Interviewer: The target is a putative two-component response regulator from the Rhizobium/Agrobacterium group: MQPQPQLLVVEDDGLIRLDLVDMVSDLGCFAYEASTADQAVKLLEDKNSITAILTDIDMPGAINGLGLANVAHRRWPHIKVVVISGRYNPAEGILPPGAIFLTKPVSQNSVEKALSDIGLFL

The starting design is an 83-residue minibinder: SNYSLEEAEKLAEEFFEAMKKRGLLEKYPKLIAKHFLRNLIHYRKEGVTLKEAVRKYIDYNYRTDPKNREMVEAIAEILRELV

In silico complex, binder last:
Amino acid sequence: MQPQPQLLVVEDDGLIRLDLVDMVSDLGCFAYEASTADQAVKLLEDKNSITAILTDIDMPGAINGLGLANVAHRRWPHIKVVVISGRYNPAEGILPPGAIFLTKPVSQNSVEKALSDIGLFL
Amino acid sequence: SNYSLEEAEKLAEEFFEAMKKRGLLEKYPKLIAKHFLRNLIHYRKEGVTLKEAVRKYIDYNYRTDPKNREMVEAIAEILRELV
């Protein structure tokens, strides 16, 4: 039996984060949660079972969701990242290998596709 | 584990009803109650008691959601009364 996928949802708005958590939970995942990139890094250091990150691009603090994706790739290269963006242009080329953008508006179907595209449901 | 899935579900239903009775976040009591239940199910794997699991959930909300302090405090107040 494969264990339940565990991912990290990173979003500073508490109600938006609840909605994202509900979506991924209905897909069969368990979600750890963070409201900043710093909190997310601390969780990644503490929880070795996390295999994916779903992060909003816009977060307060020293680094945003793109910065988090690059930190995660360097420190935990097995972790795949989905970055949620309103209008981010992929041609800017700053995502680490294997990471993808998910364009707003977010739905359960679009989250499911994004998580499938990064290989979470193998 | 130190509580059953049925006990977690019952407490989550009581939490939902308590939030509705107080008028807390008219749109979100169901979503918040689902979030609470999912965390209680997760904490079962850690072997904590139900009271300990509720405390962990309250502490988690204070850590994770500093901008919604009034909501976090209202949730904590309700849950402390239920256990």

Where does it sit?

Designer: Its second helix lies across target L18, D22, S25, D26, F30 and E33. Its third helix and the following loop reach target E33, S35, Q39, R17 and D12. Every structure and binding outcome here is computed rather than measured.

Interviewer: What does Y28→F + R38→N do?

Designer: Predicted affinity is higher, making this the current lead. Loop position 28 leaves target L15. In helix 2, asparagine gives up arginine's salt bridge to target D22 and hydrogen bond to S25. Binder T64 and D65 gain hydrogen bonds to target R17 and G14, which may compensate, though neither substitution can be credited alone.

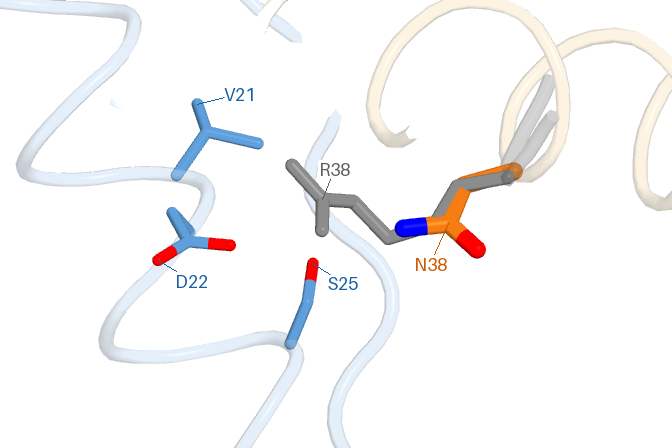
R38→N, with the old side chain gray, the new one orange, and target V21, D22 and S25 blue. Throughout, dashed lines are the polar contacts of just the one model drawn; some don't hold up in repeat predictions, and the text doesn't count them.

Interviewer: On that lead, what about F28→P + N68→R?

Designer: Predicted affinity is lower. Position 28 has no steady contact either way. Loop residue 68 turns its hydrogen bond with target D13 into a salt bridge, but binder R63, D65 and K67 lose contacts. The longer arginine may unsettle its neighbors.

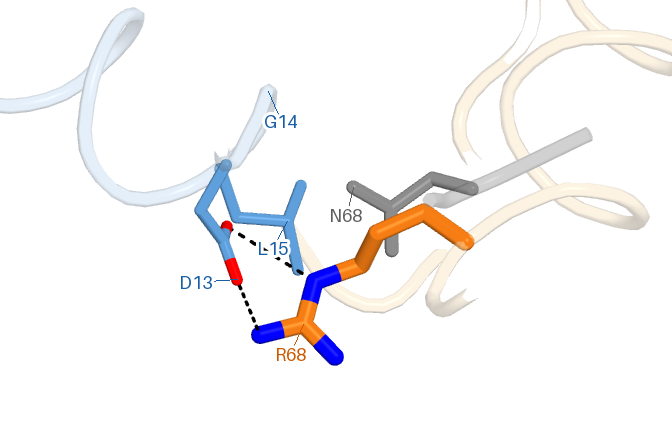
N68→R beside target D13, G14 and L15.

Interviewer: And S4→T + D65→S?

Designer: The pair lowers predicted affinity. Position 4 stays off the interface, while loop serine 65 hydrogen-bonds to target D13 and the backbone of G14 and L15. However, the binder shifts, and its K34 loses salt bridges to target D22 and D26, possibly outweighing those gains.

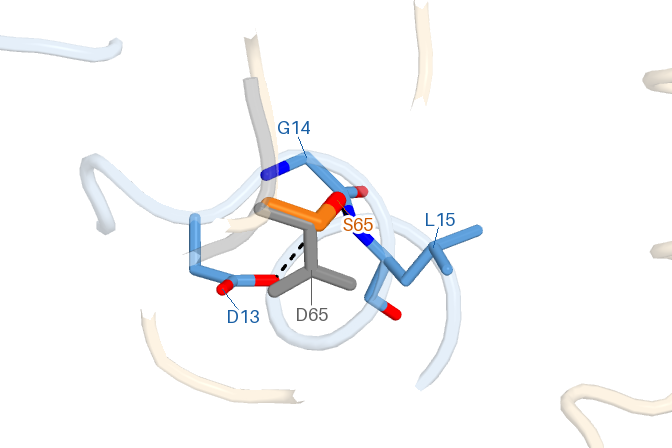
D65→S near target D13, G14 and L15, with the old binder laid onto the new pose.

Interviewer: How does L31→V + H42→F fare?

Designer: Predicted affinity is far lower, with no reliable placement of the binder. In the lead's helix 2, L31 rests against target L18 and D22, while H42 contacts target F30 and hydrogen-bonds to Y32. Valine has less reach and phenylalanine cannot make that bond, so either could be responsible.

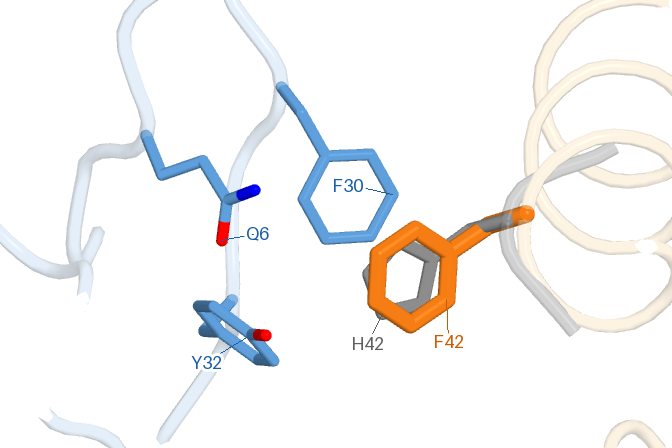
H42→F beside target Q6, F30 and Y32.

Interviewer: What about N61→L + R63→E in helix 3?

Designer: Modelled affinity drops sharply. Position 61 has no steady target contact, and 63 keeps its backbone bond to target Q39. Binder T64 and D65 change partners. Adding negative charge against an acidic target may hurt, but the contacts offer no clear explanation.

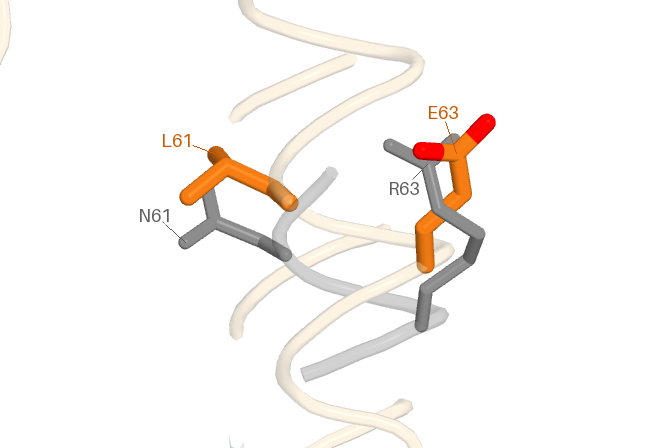
R63→E and N61→L on the binder.

Interviewer: And E46→D + K67→R?

Designer: Predicted affinity is much lower, and the binder's position is uncertain. In the lead, helix 2's E46 grazes target K47, while loop residue K67 forms a salt bridge with target D12. Both substitutions preserve charge, suggesting that length or shape matters for at least one.

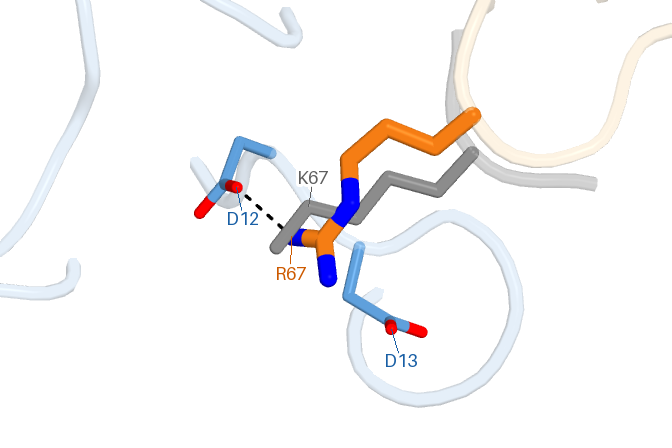
K67→R beside target D12 and D13.

Interviewer: What does N68→E do alone?

Designer: It gives far lower predicted affinity, without a dependable pose. The lead's asparagine hydrogen-bonds to target D13 and touches L15. Glutamate would put a negative charge near that aspartate, which this version of the loop may be unable to accommodate.

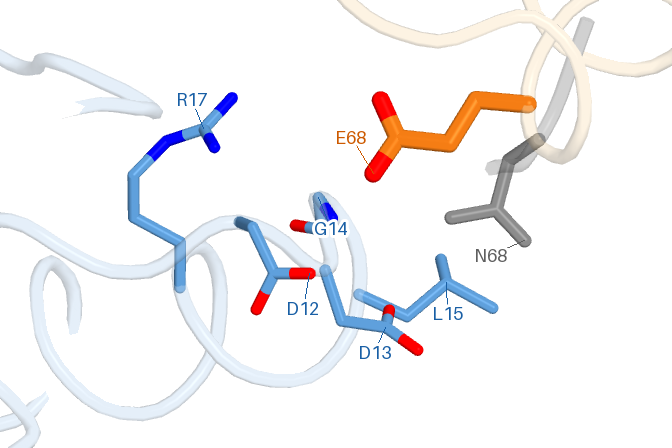
N68→E laid onto the earlier pose, with target D12, D13, G14, L15 and R17.

Interviewer: And Y60→M?

Designer: Predicted affinity is far higher, and this becomes the current lead. The helix 3 tyrosine lies against target E33 and hydrogen-bonds to its backbone, whereas methionine only brushes that residue. The contacts don't explain the gain; perhaps a slimmer, flexible side chain lets the helix settle more comfortably.

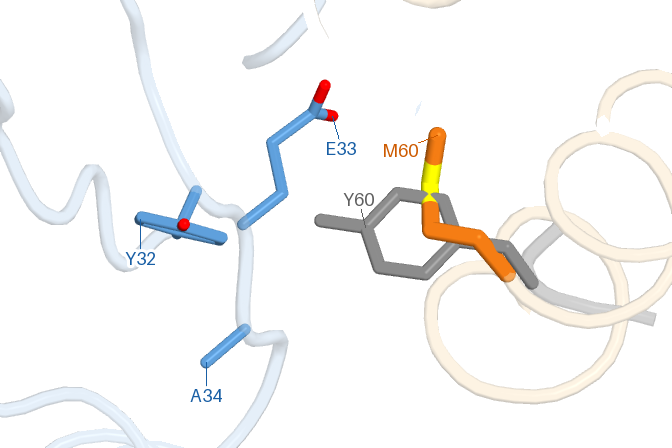
Y60→M beside target Y32, E33 and A34.

Interviewer: What happens with D65→S + N68→E?

Designer: Together they raise predicted affinity, and both carry forward. Serine 65 hydrogen-bonds to target R17. Glutamate 68 takes over the bond that aspartate 65 made to the backbone of target G14, despite the like charge of nearby D13. Binder P29 also gains contact with target L15 and L18. Each substitution appears in an earlier losing variant, so they may depend on each other or on binder M60.

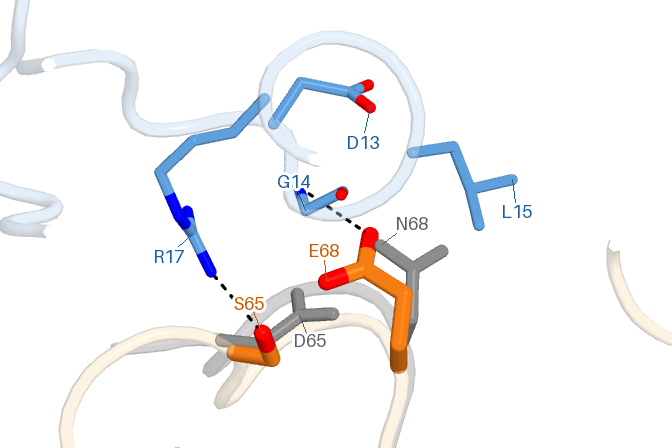
N68→E and D65→S with target D13, G14, L15 and R17.

Interviewer: How about M60→Q + R63→P?

Designer: Predicted affinity falls a long way. Position 60 loses target E33, and 63 loses its packing and backbone bond with target Q39. Proline may distort helix 3, though its effect cannot be separated from glutamine's.

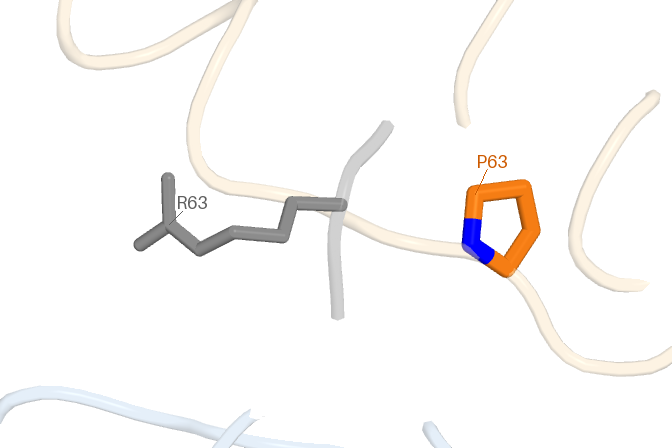
R63→P, with the old binder laid onto the new pose.

Interviewer: And N39→Y + T64→S?

Designer: This variant is far lower in predicted affinity. In helix 2, tyrosine keeps contact with target F30 and adds a hydrogen bond to E33. In helix 3, serine loses threonine's bonds to target R17 and S35. Binder H42 and E46 lose contacts too. Threonine's methyl group may help orient that turn, or tyrosine may crowd the interface.

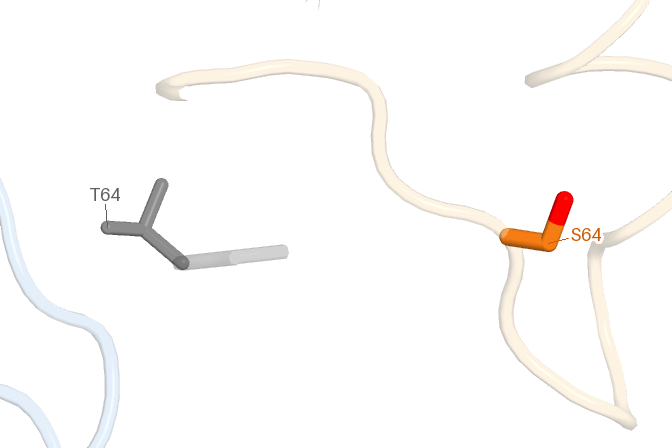
T64→S, with the old binder laid onto the new pose.

Interviewer: What comes of P29→A + E68→H?

Designer: Predicted affinity is essentially unchanged, so the lead stays. Alanine loses the loop proline's contacts with target L15 and L18, while binder F28 picks up L15. Histidine replaces the like-charge pairing at target D13 with a hydrogen bond. The gains and losses may cancel.

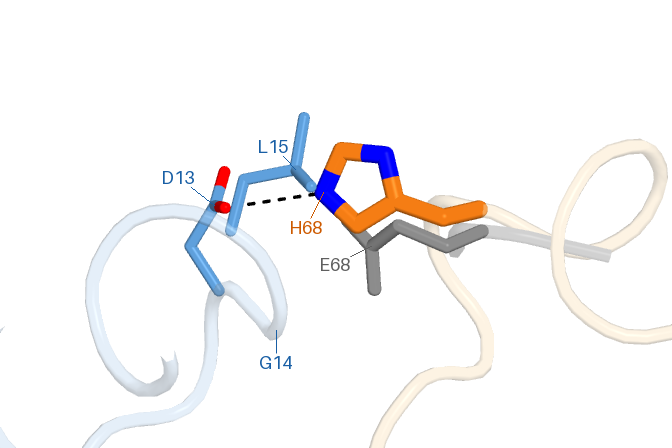
E68→H beside target D13, G14 and L15.

Interviewer: And N38→V + T64→W?

Designer: Much lower affinity is predicted. Valine rests on target F30, which asparagine only skims. Tryptophan lies against target R17 and E33 but lacks threonine's bond to S35, and binder K45, M60 and R63 lose contacts. Its bulk may displace helix 3.

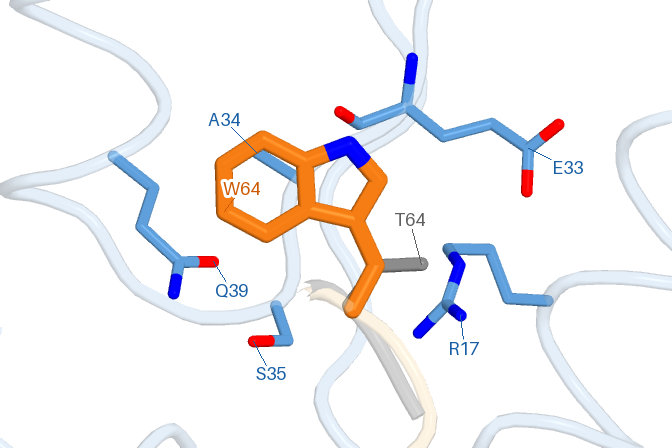
T64→W among target R17, E33, A34, S35 and Q39.

Interviewer: What about P29→A + N39→R?

Designer: Predicted affinity goes down. Arginine keeps target F30 and bonds to the backbone of A31, but binder positions 29, 45, 46 and 60 lose contacts. Because P29→A also occurs in a neutral variant, arginine is a suspect, although histidine 68 could be masking a cost there.

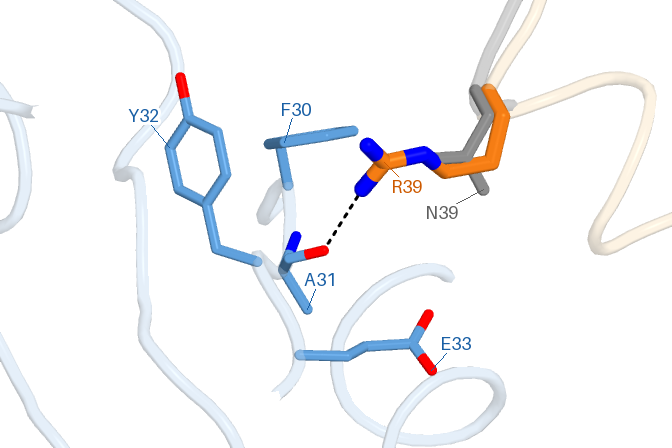
N39→R beside target F30, A31, Y32 and E33.

Interviewer: How does H42→Y + E68→A compare?

Designer: It is far below the lead in predicted affinity, with no convincing pose. Tyrosine may be too large for histidine's place against target F30 and Y32, and alanine cannot make glutamate's hydrogen bond to target G14.

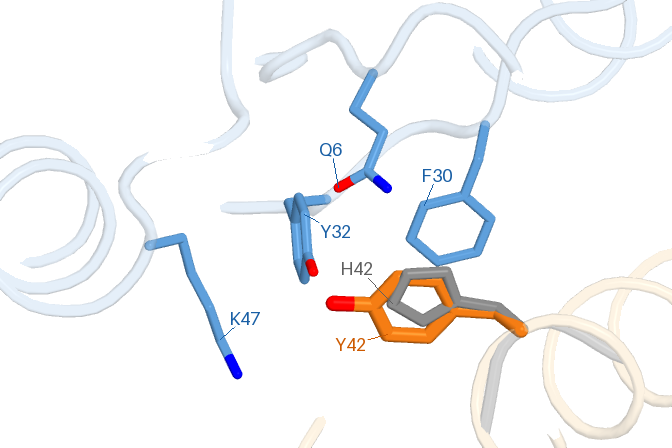
H42→Y laid onto the earlier pose, with target Q6, F30, Y32 and K47.

Interviewer: And H42→W + K67→R?

Designer: Predicted affinity is far lower, and placement is unreliable. Tryptophan puts a larger ring where histidine meets target F30 and Y32, while arginine alters the salt-bridge partner of target D12. Both variants containing K67→R fare poorly, but neither isolates it.

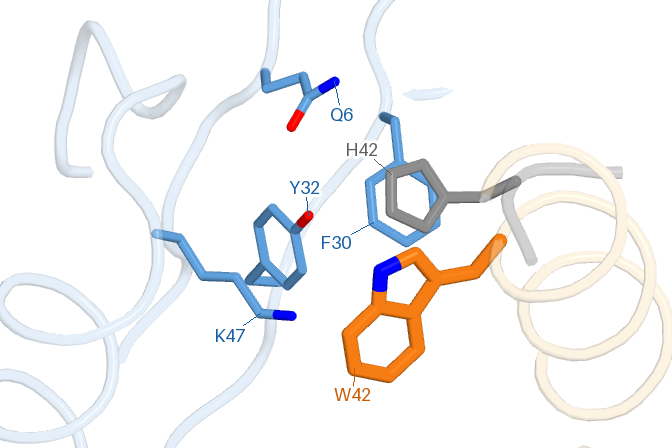
H42→W laid onto the earlier pose, with target Q6, F30, Y32 and K47.

Interviewer: What about H42→D alone?

Designer: That greatly lowers predicted affinity. Aspartate loses histidine's contacts with target F30 and Y32, and the binder shifts, separating its L31 from target L18. A short, charged group seems a poor replacement for a ring against these aromatics.

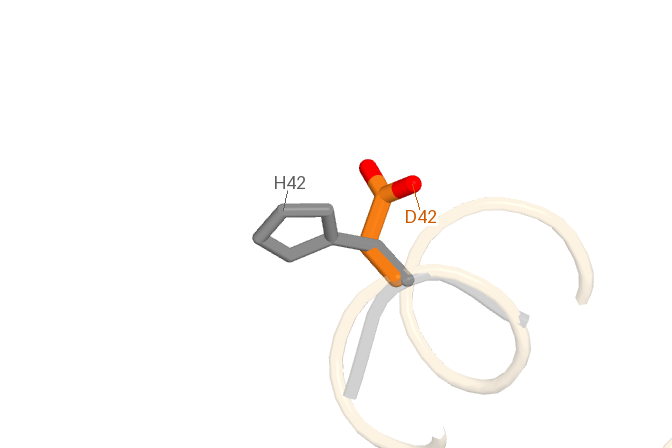
H42→D, with the old binder laid onto the new pose.

Interviewer: And H35→Y?

Designer: Computed affinity is far lower, with no trustworthy pose. The helix 2 histidine touches target L18 and hydrogen-bonds to E33. The longer tyrosine probably cannot do both in that space.

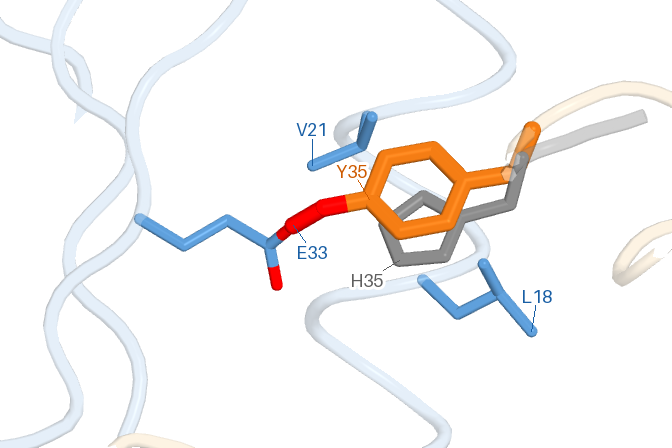
H35→Y beside target L18, V21 and E33.

Interviewer: Which design is best overall?

Designer: The one carrying Y28→F + R38→N + Y60→M + D65→S + N68→E, with far higher predicted affinity than the start: SNYSLEEAEKLAEEFFEAMKKRGLLEKFPKLIAKHFLNNLIHYRKEGVTLKEAVRKYIDMNYRTSPKEREMVEAIAEILRELV

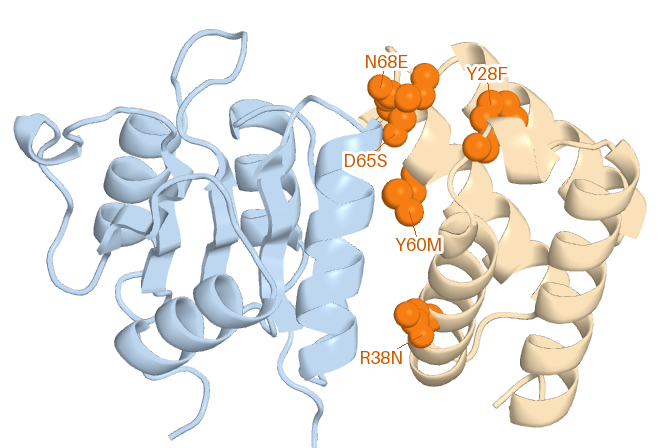
The final complex, with the target pale blue, the binder pale orange and side chains that differ from the start as orange spheres.

Interviewer: What does this target want from a binder?

Designer: In helix 2, the predictions favor compact, hydrogen-bonding histidines: H35 against target L18 and E33, and H42 against target F30 and Y32. Alongside them, binder L31 supplies hydrophobic packing, and K34 pairs with target D22 and D26.

In helix 3, they favor flexible methionine over tyrosine at 60, the clearest single gain, with R63 and T64 retained to meet target Q39, R17 and S35. In the following loop, they favor S65 and E68 together, hydrogen-bonding to target R17 and G14, with lysine kept at 67 for target D12.

They disfavor replacing either histidine or adding E68 while D65 remains. Paired substitutions also caution against glutamate or proline at 63, serine or tryptophan at 64, and large side chains at 39. An added contact tends not to raise predicted affinity when the surrounding ones come apart.